Sequence changes in a minibinder against a Methylobacterium helix-turn-helix protein

The binder covers a patch of loops and helices on the target, a helix-turn-helix domain-containing protein from an unclassified Methylobacterium. The patch takes in a loop near the N-terminus, part of a strand, a later loop and the C-terminal helix, and the 90-residue minibinder meets it mainly with its strands. All structures and outcomes here come from computational prediction, with nothing measured.

Target sequence: MHSTPCCLIPFDRREGLSLAQAAKIAGKSVDTVRLWCLNHDIGRRVGGGSWVVSRVALTMFLDDDRHALNAYLSGSRSEQDVAPYFHRLGLDSLLRDWARSA

Starting binder: SYEVSINGKKLALVRLGEEYVVRLPGVDLETAKAFAKKAEELVKPYGDPNVTMINFDGKWIVFVIAESEDEAKRYYEIIKNSEELKKILQ

A model of the two together, with the target as the first chain:
Amino acid sequence: MHSTPCCLIPFDRREGLSLAQAAKIAGKSVDTVRLWCLNHDIGRRVGGGSWVVSRVALTMFLDDDRHALNAYLSGSRSEQDVAPYFHRLGLDSLLRDWARSA
Amino acid sequence: SYEVSINGKKLALVRLGEEYVVRLPGVDLETAKAFAKKAEELVKPYGDPNVTMINFDGKWIVFVIAESEDEAKRYYEIIKNSEELKKILQ
């Protein structure tokens, strides 16, 4: 039974935003973004501490791209619905690092 | 060093930013599911693991994420020494 969403899995700071940074990007309050993390899994607590928002998931969420977000949260990283978001955000190095690890 | 080869698969304990994870790369979906399920069962009594999987280019990577380095080391040793998990990887 694996119901845990794969937001920021594995963790890499290049993908991460603070709640404040994500709120600025979204034009919303920090509280609103925290609720998005709780309800839509666009961020998580890292190392048992701070909330970190995924730049990738946030972009998918703000684009209302539910298919891409669901794929990302299910663990997809390289497929056509997900990888272009990494490219748009300048995160191709993450994809390359993960390809080497696979 | 925390790395071992089990039936050609590299089980490793790695640090990823502020997190410590036990990682199993490069397996098919059914193997990943079986491994993740059994690994969670084995390590859950010893901590609060987050077991998850990602897919890269048709291959699945399993992560067992720990809240501390000591927790991750315990998970690594348990997983490394499990005959059931070795059987799943054969």

At the start, binder strand 4 pairs with the backbone of target Gly75 and Arg77 through Asn55, and its neighbour Phe56 rests against the target's C-terminal helix. Binder Leu16, Thr52, Ile54 and Phe63 cover target Ile9 and Pro10, while binder Glu19 forms a salt bridge with target Arg44.

Trial 1 combines L16F and K37A, and predicted affinity is higher. On binder strand 2, Phe16 lies against target Pro10 as the leucine did, and binder Arg23 gains a hydrogen bond to target Ser101. Position 37, in the binder's first helix, has no stable contact either way. An aromatic face suits a proline ring, which makes Phe16 the likelier cause, though the changes are not separated. Both enter the parent sequence, the best design so far, against which the next trial is compared.

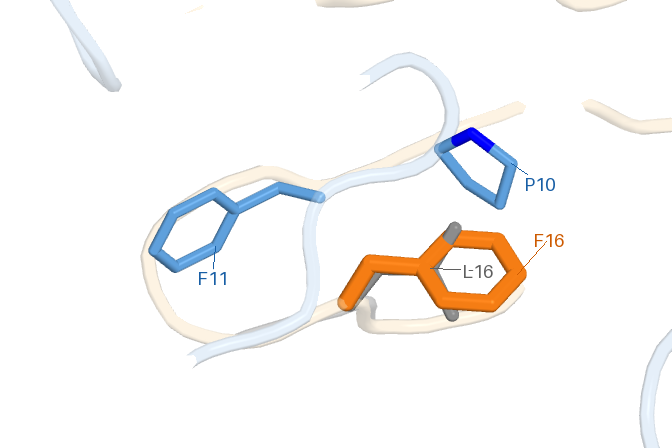
L16F beside target Pro10 and Phe11, with the old side chain gray, the new one orange and target residues blue. The close-ups each come from a single predicted structure, whose polar contacts are dashed; some don't hold up in repeat predictions, and the text doesn't count them.

Trial 2 makes F56W and I65E, and the design is predicted to bind worse. Trp56 keeps the phenylalanine's contacts and adds target Ala102. On strand 5, Glu65 trades a glancing contact with target Ile9 for a salt bridge to target Arg44, while binder Glu19, Pro25 and Ile54 each lose a contact. A charge beside a nonpolar patch may cost more than its salt bridge returns, but either change could be responsible.

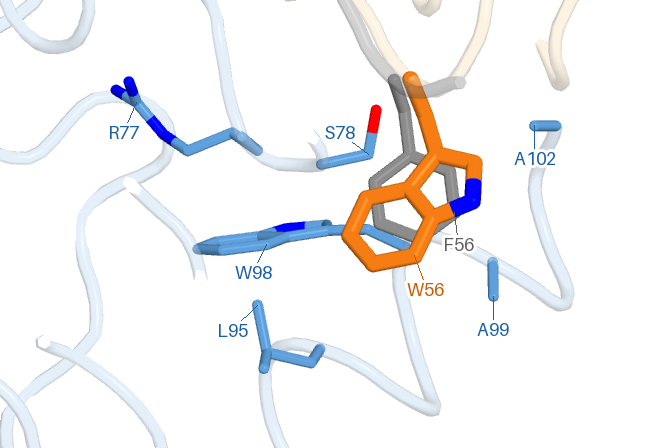
F56W among target Arg77, Leu95, Trp98 and Ala102.

With F16M and E19D in trial 3, predicted affinity is much lower. Met16 still meets target Pro10. On strand 3, Asp19 retains the salt bridge to target Arg44 but loses the glutamate's packing with target Val46 and its hydrogen bond to the Gly47 backbone. Reach may therefore matter as well as charge, although the ring at position 16 is lost too.

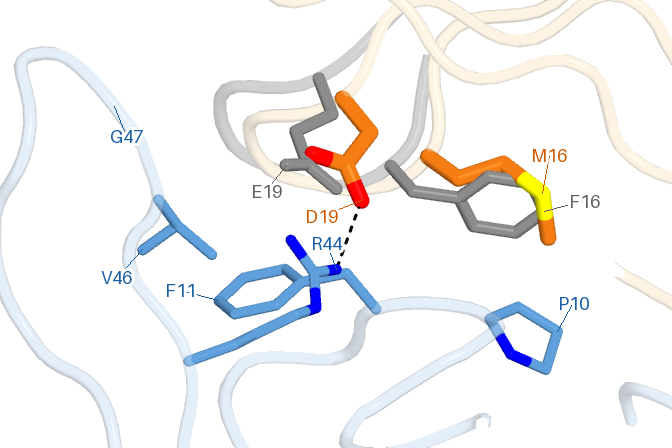
E19D and F16M with target Pro10, Arg44, Val46 and Gly47.

Trial 4 introduces P25L, F56W and K59R, a set computed to be unfavorable. Trp56 again extends to target Ala102, and Arg59 hydrogen bonds to that residue's backbone. In a binder loop, Leu25 gives up the proline's contact with Ala102 and only grazes target Ser101, which loses its bond to binder Arg23. The new contacts apparently do not make up for the disturbance around this end of the target.

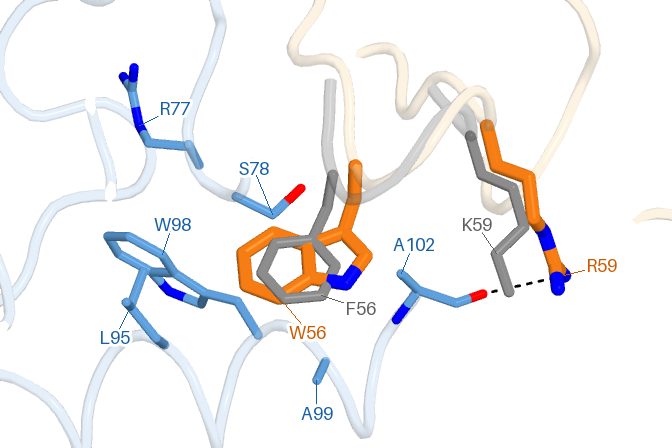
F56W and K59R near target Leu95, Trp98, Ala99 and Ala102.

Trial 5, F16S alone, is expected to give a weaker binder. Ser16 hydrogen bonds to the backbone of target Phe11, but no longer covers target Pro10, and the bond from binder Arg23 to target Ser101 disappears. A small polar group seems a poor substitute for a broad nonpolar face here.

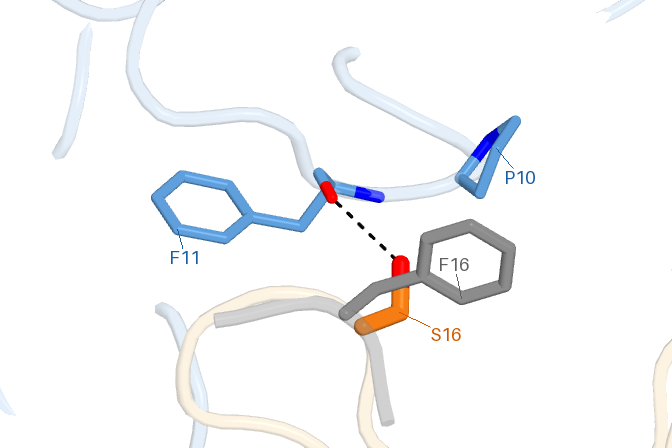
F16S next to target Pro10 and Phe11.

In trial 6, N50Y leaves predicted affinity about the same. Asn50, on strand 4, only brushes target Thr4, whereas tyrosine lies against it and hydrogen bonds to the backbone of target Pro5. Contacts so near a chain end may be too mobile to add much, and the change is not kept.

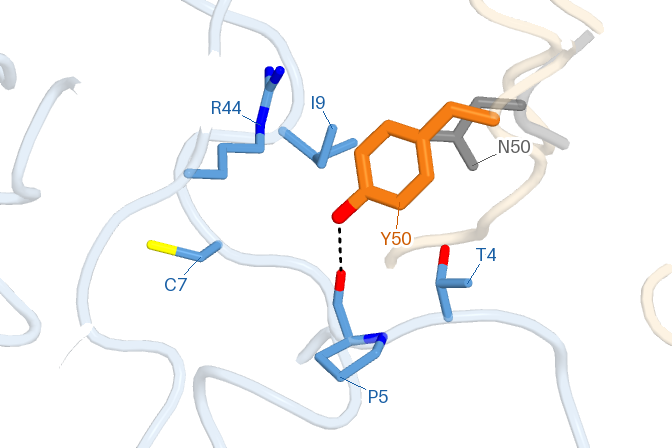
N50Y with target Thr4, Pro5, Cys7 and Ile9.

Trial 7 pairs F56Y with K59A and is predicted to bind far worse. Tyr56 hydrogen bonds to the backbone of target Leu95 but loses packing against target Arg77, Leu95 and Trp98. Ala59 loses the lysine's faint contact with target Ala102, which also parts from binder Pro25 and Ile61. Satisfying the hydroxyl may pull the ring out of place, though K59A could share the blame.

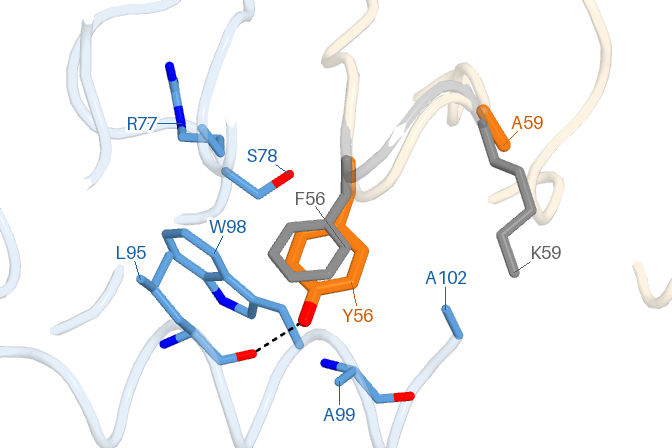
F56Y and K59A among target Arg77, Leu95, Trp98 and Ala102.

Trial 8 makes E18A and E19Q, and predicted affinity is far lower. In the parent sequence, the loop residue Glu18 forms a salt bridge with target Arg13, and Glu19 forms one with target Arg44. The variant cannot be placed reliably on the target, so its contacts are unknown. Removing both charges plausibly removes an electrostatic anchor.

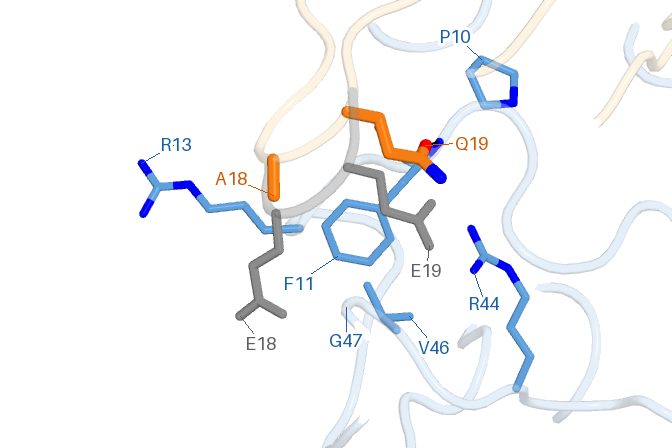
E19Q and E18A with target Phe11, Arg13 and Arg44.

E19M by itself, in trial 9, is computed to be strongly unfavorable. Methionine settles on target Pro10 and abandons the glutamate's contacts with target Arg44, Val46 and Gly47, while binder Ile54 loses some packing. Since methionine has similar reach, this points to the carboxylate as important at position 19.

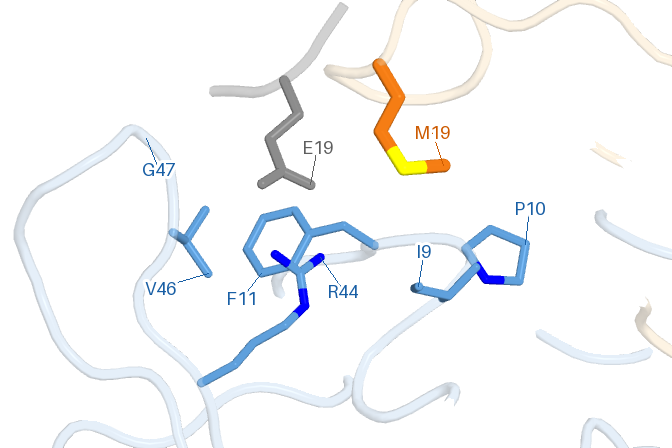
E19M with target Pro10, Arg44, Val46 and Gly47.

Trial 10 makes F56L, and the result is expected to be a stronger binder. Leu56 keeps target Arg77 and Trp98 but no longer reaches Ser78, Leu95 or Ala99. Binder Arg23 meanwhile adds packing and a backbone hydrogen bond at target Ser101. The smaller side chain may let the binder settle differently, since its own contacts do not explain the gain. Leu56 joins the parent sequence.

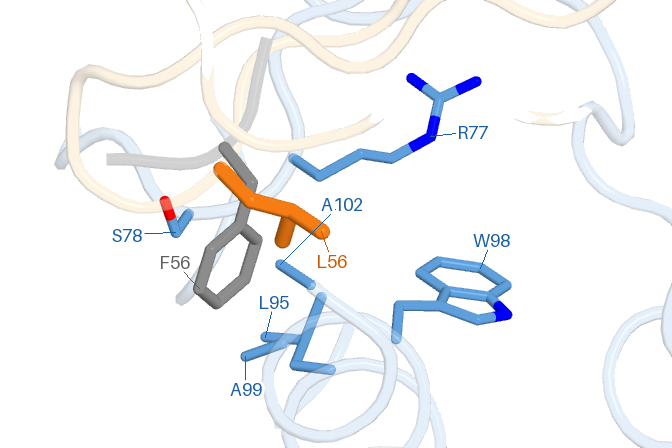
F56L among target Arg77, Ser78, Leu95 and Trp98.

Trial 11 brings together E19S, N50H and F63I, and is predicted to bind much worse. Ser19 makes no lasting contact, and His50 stays as marginal as the asparagine. On strand 5, Ile63 only skims target Ile9, where phenylalanine covered both Ile9 and Pro10. The binder shifts and finds other contacts, but the losses at positions 19 and 63 probably outweigh them.

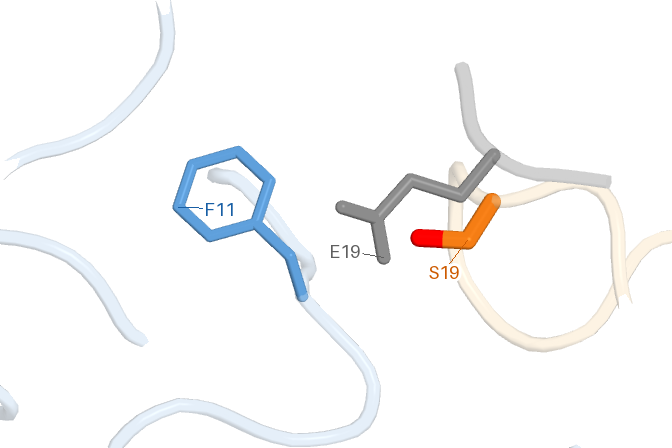
E19S near target Phe11, with the old binder laid onto the new pose.

For E18L, R23I and L56M in trial 12, predicted affinity is essentially unchanged. Leu18 forfeits the salt bridge to target Arg13, and Ile23 lets go of target Ser101. The flexible Met56 spreads beyond target Arg77 and Trp98 to Ser78, Leu95 and Ala99. Added packing may offset the lost polar contacts, and the parent sequence stays as it is.

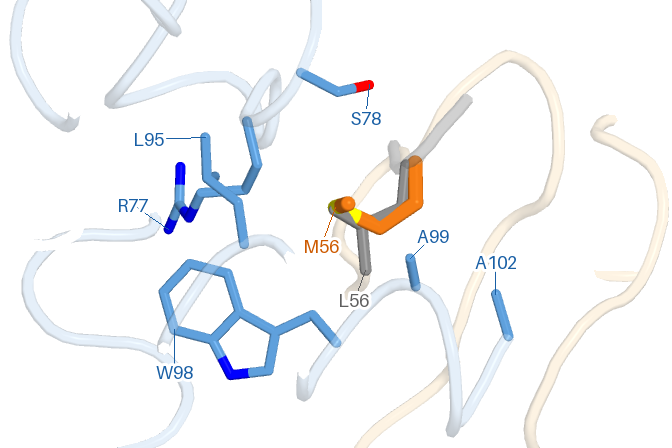
L56M among target Arg77, Ser78, Leu95, Trp98 and Ala99.

Trial 13, with F16L and L56W, is expected to give a far weaker binder. Trp56 adds target Leu95 and Ala99 to the leucine's contacts, but Leu16 hardly reaches target Pro10, and binder Arg23 detaches from target Ser101. A bulky residue at 56 with less support at 16 may seat the binder poorly.

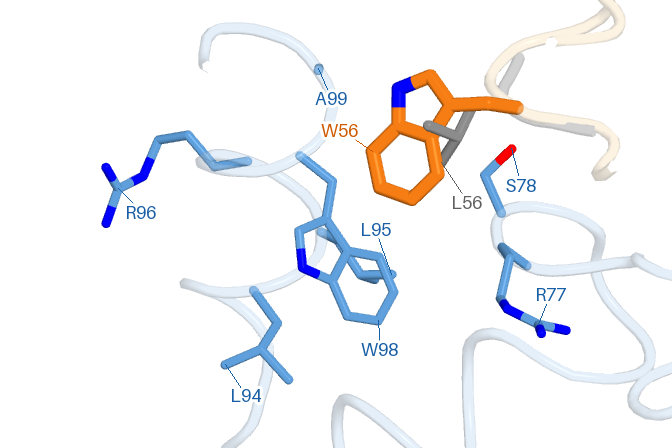
L56W with target Arg77, Leu95, Trp98 and Ala99.

Trial 14 combines F16E, T52V and N55K, and predicted affinity is much lower. On strand 4, Val52 adds target Cys6 to its contact with Ile9, and Lys55 keeps the backbone pairing while forming a salt bridge with target Glu79. Glu16, however, makes only slight contact with target Pro10 and Phe11. Given the F16S result, losing the ring is the likeliest cause.

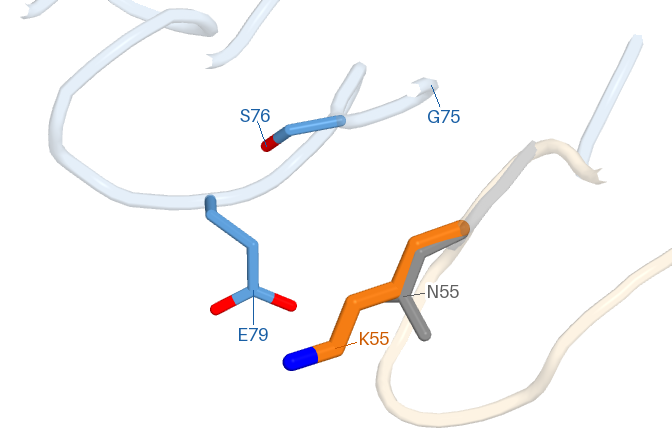
N55K beside target Gly75, Ser76 and Glu79.

Trial 15 combines P25A, N55K and L56W, and the design is predicted to bind better. Trp56 spans target Arg77, Ser78, Leu95, Trp98, Ala99 and Ala102. Ala25 sits more loosely by Ala102 than the proline did, and Lys55 keeps the backbone pairing, this time without a salt bridge. Tryptophan appeared in three losing combinations, so its value seems to depend on its neighbours, perhaps a more yielding loop at 25 together with Phe16. No change is isolated, and all three pass into the parent sequence.

The interface also rearranges. Binder Phe16 now reaches target Leu94, Asp97 and Trp98 as well as Pro10. Binder Glu19 leaves target Arg44, Val46 and Gly47 for Pro10 and Phe11, and binder Glu18 pairs backbone to backbone with Phe11.

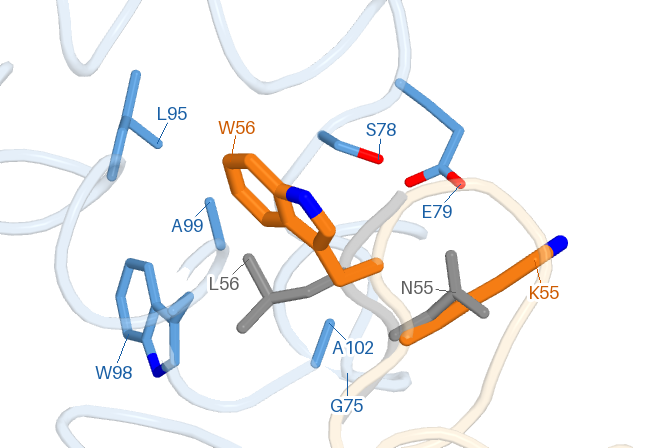
L56W and N55K with target Gly75, Glu79, Leu95, Trp98 and Ala102.

In trial 16, E19F, K55Q and I65M are computed to be highly unfavorable. Gln55 preserves the backbone pairing, which needs no particular side-chain group. Phe19 touches target Phe11 but cannot hydrogen bond to its backbone as the glutamate did, and Met65 loses the isoleucine's packing against target Ile9 and Pro10. Binder Glu18 also leaves Phe11, suggesting that the damage lies along the target's N-terminal loop.

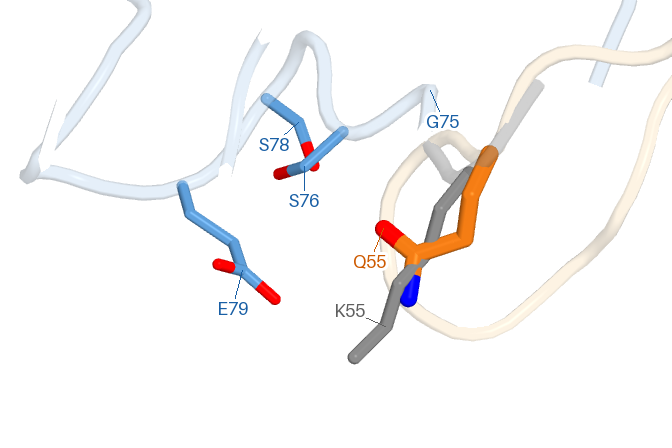
K55Q beside target Gly75, Ser76, Ser78 and Glu79.

Trial 17 makes F16M, E18D and E19A, and is predicted to bind far worse. No dependable arrangement of the complex emerges, so the new contacts cannot be read. The replaced residues together hold the target from Pro10 to Arg13, and altering all three probably undoes that hold.

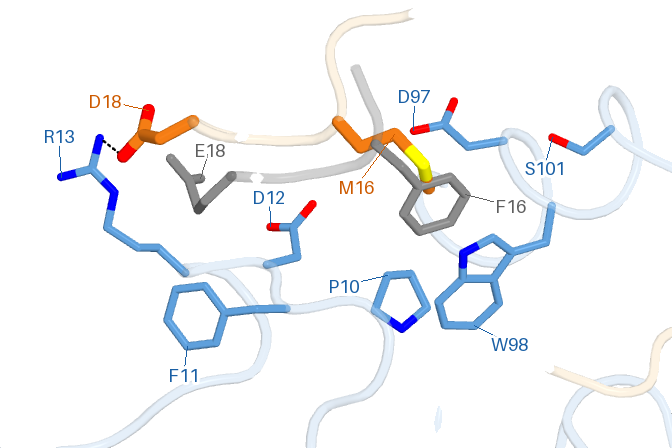
F16M and E18D with target Pro10, Phe11, Arg13 and Trp98.

Trial 18 makes E18L alone, and predicted affinity is much lower. Glu18 lies along target Phe11, Asp12 and Arg13, pairing with the Phe11 backbone and forming a salt bridge with Arg13 despite the nearby negative charge of Asp12. Leucine exchanges all this for target Val46, and binder Phe16 loses the target's C-terminal helix. The same change was tolerated in trial 12, perhaps because other changes compensated or because Glu18 did less in that arrangement.

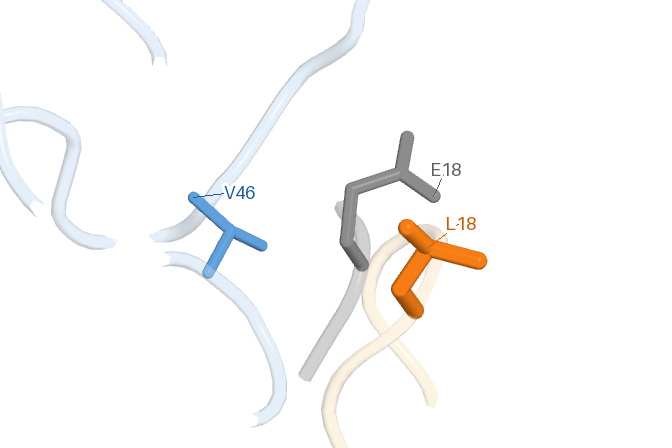
E18L near target Val46, with the old binder laid onto the new pose.

The best design is that of trial 15. It differs from the start by L16F, P25A, K37A, N55K and F56W, has a confidently modelled interface, and is expected to be a far stronger binder than the starting sequence.

Final binder: SYEVSINGKKLALVRFGEEYVVRLAGVDLETAKAFAAKAEELVKPYGDPNVTMIKWDGKWIVFVIAESEDEAKRYYEIIKNSEELKKILQ

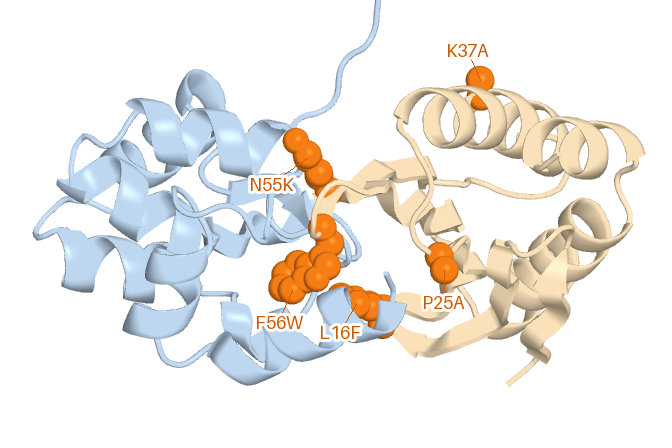
The final complex, with the target pale blue, the binder pale orange and side chains that differ from the start as orange spheres.

The predictions favor a binder that holds the target's N-terminal loop and C-terminal helix together. They favor phenylalanine at binder position 16, bridging target Pro10 and Trp98, and glutamates at 18 and 19, which engage the target's Phe11 backbone and Arg13. Binder Thr52, Ile54, Phe63 and Ile65 supply largely nonpolar cover for target Cys6, Ile9 and Pro10, though none is tested alone. Position 55 contributes through its backbone, paired with target Gly75 and Arg77. Position 56 calls for a hydrophobic side chain against target Arg77 and Trp98: leucine helps by itself, while tryptophan appears in an improvement only alongside Ala25 and Lys55.

The predictions argue against small polar or acidic residues at 16, any of the tested replacements for Glu19, and leucine at 18 once that loop lies along target Phe11. Tyrosine at 56 and replacements at 63 and 65 are also suspect, on the evidence of combined changes. An extra hydrogen bond or salt bridge elsewhere is not expected to repay the loss of these central contacts.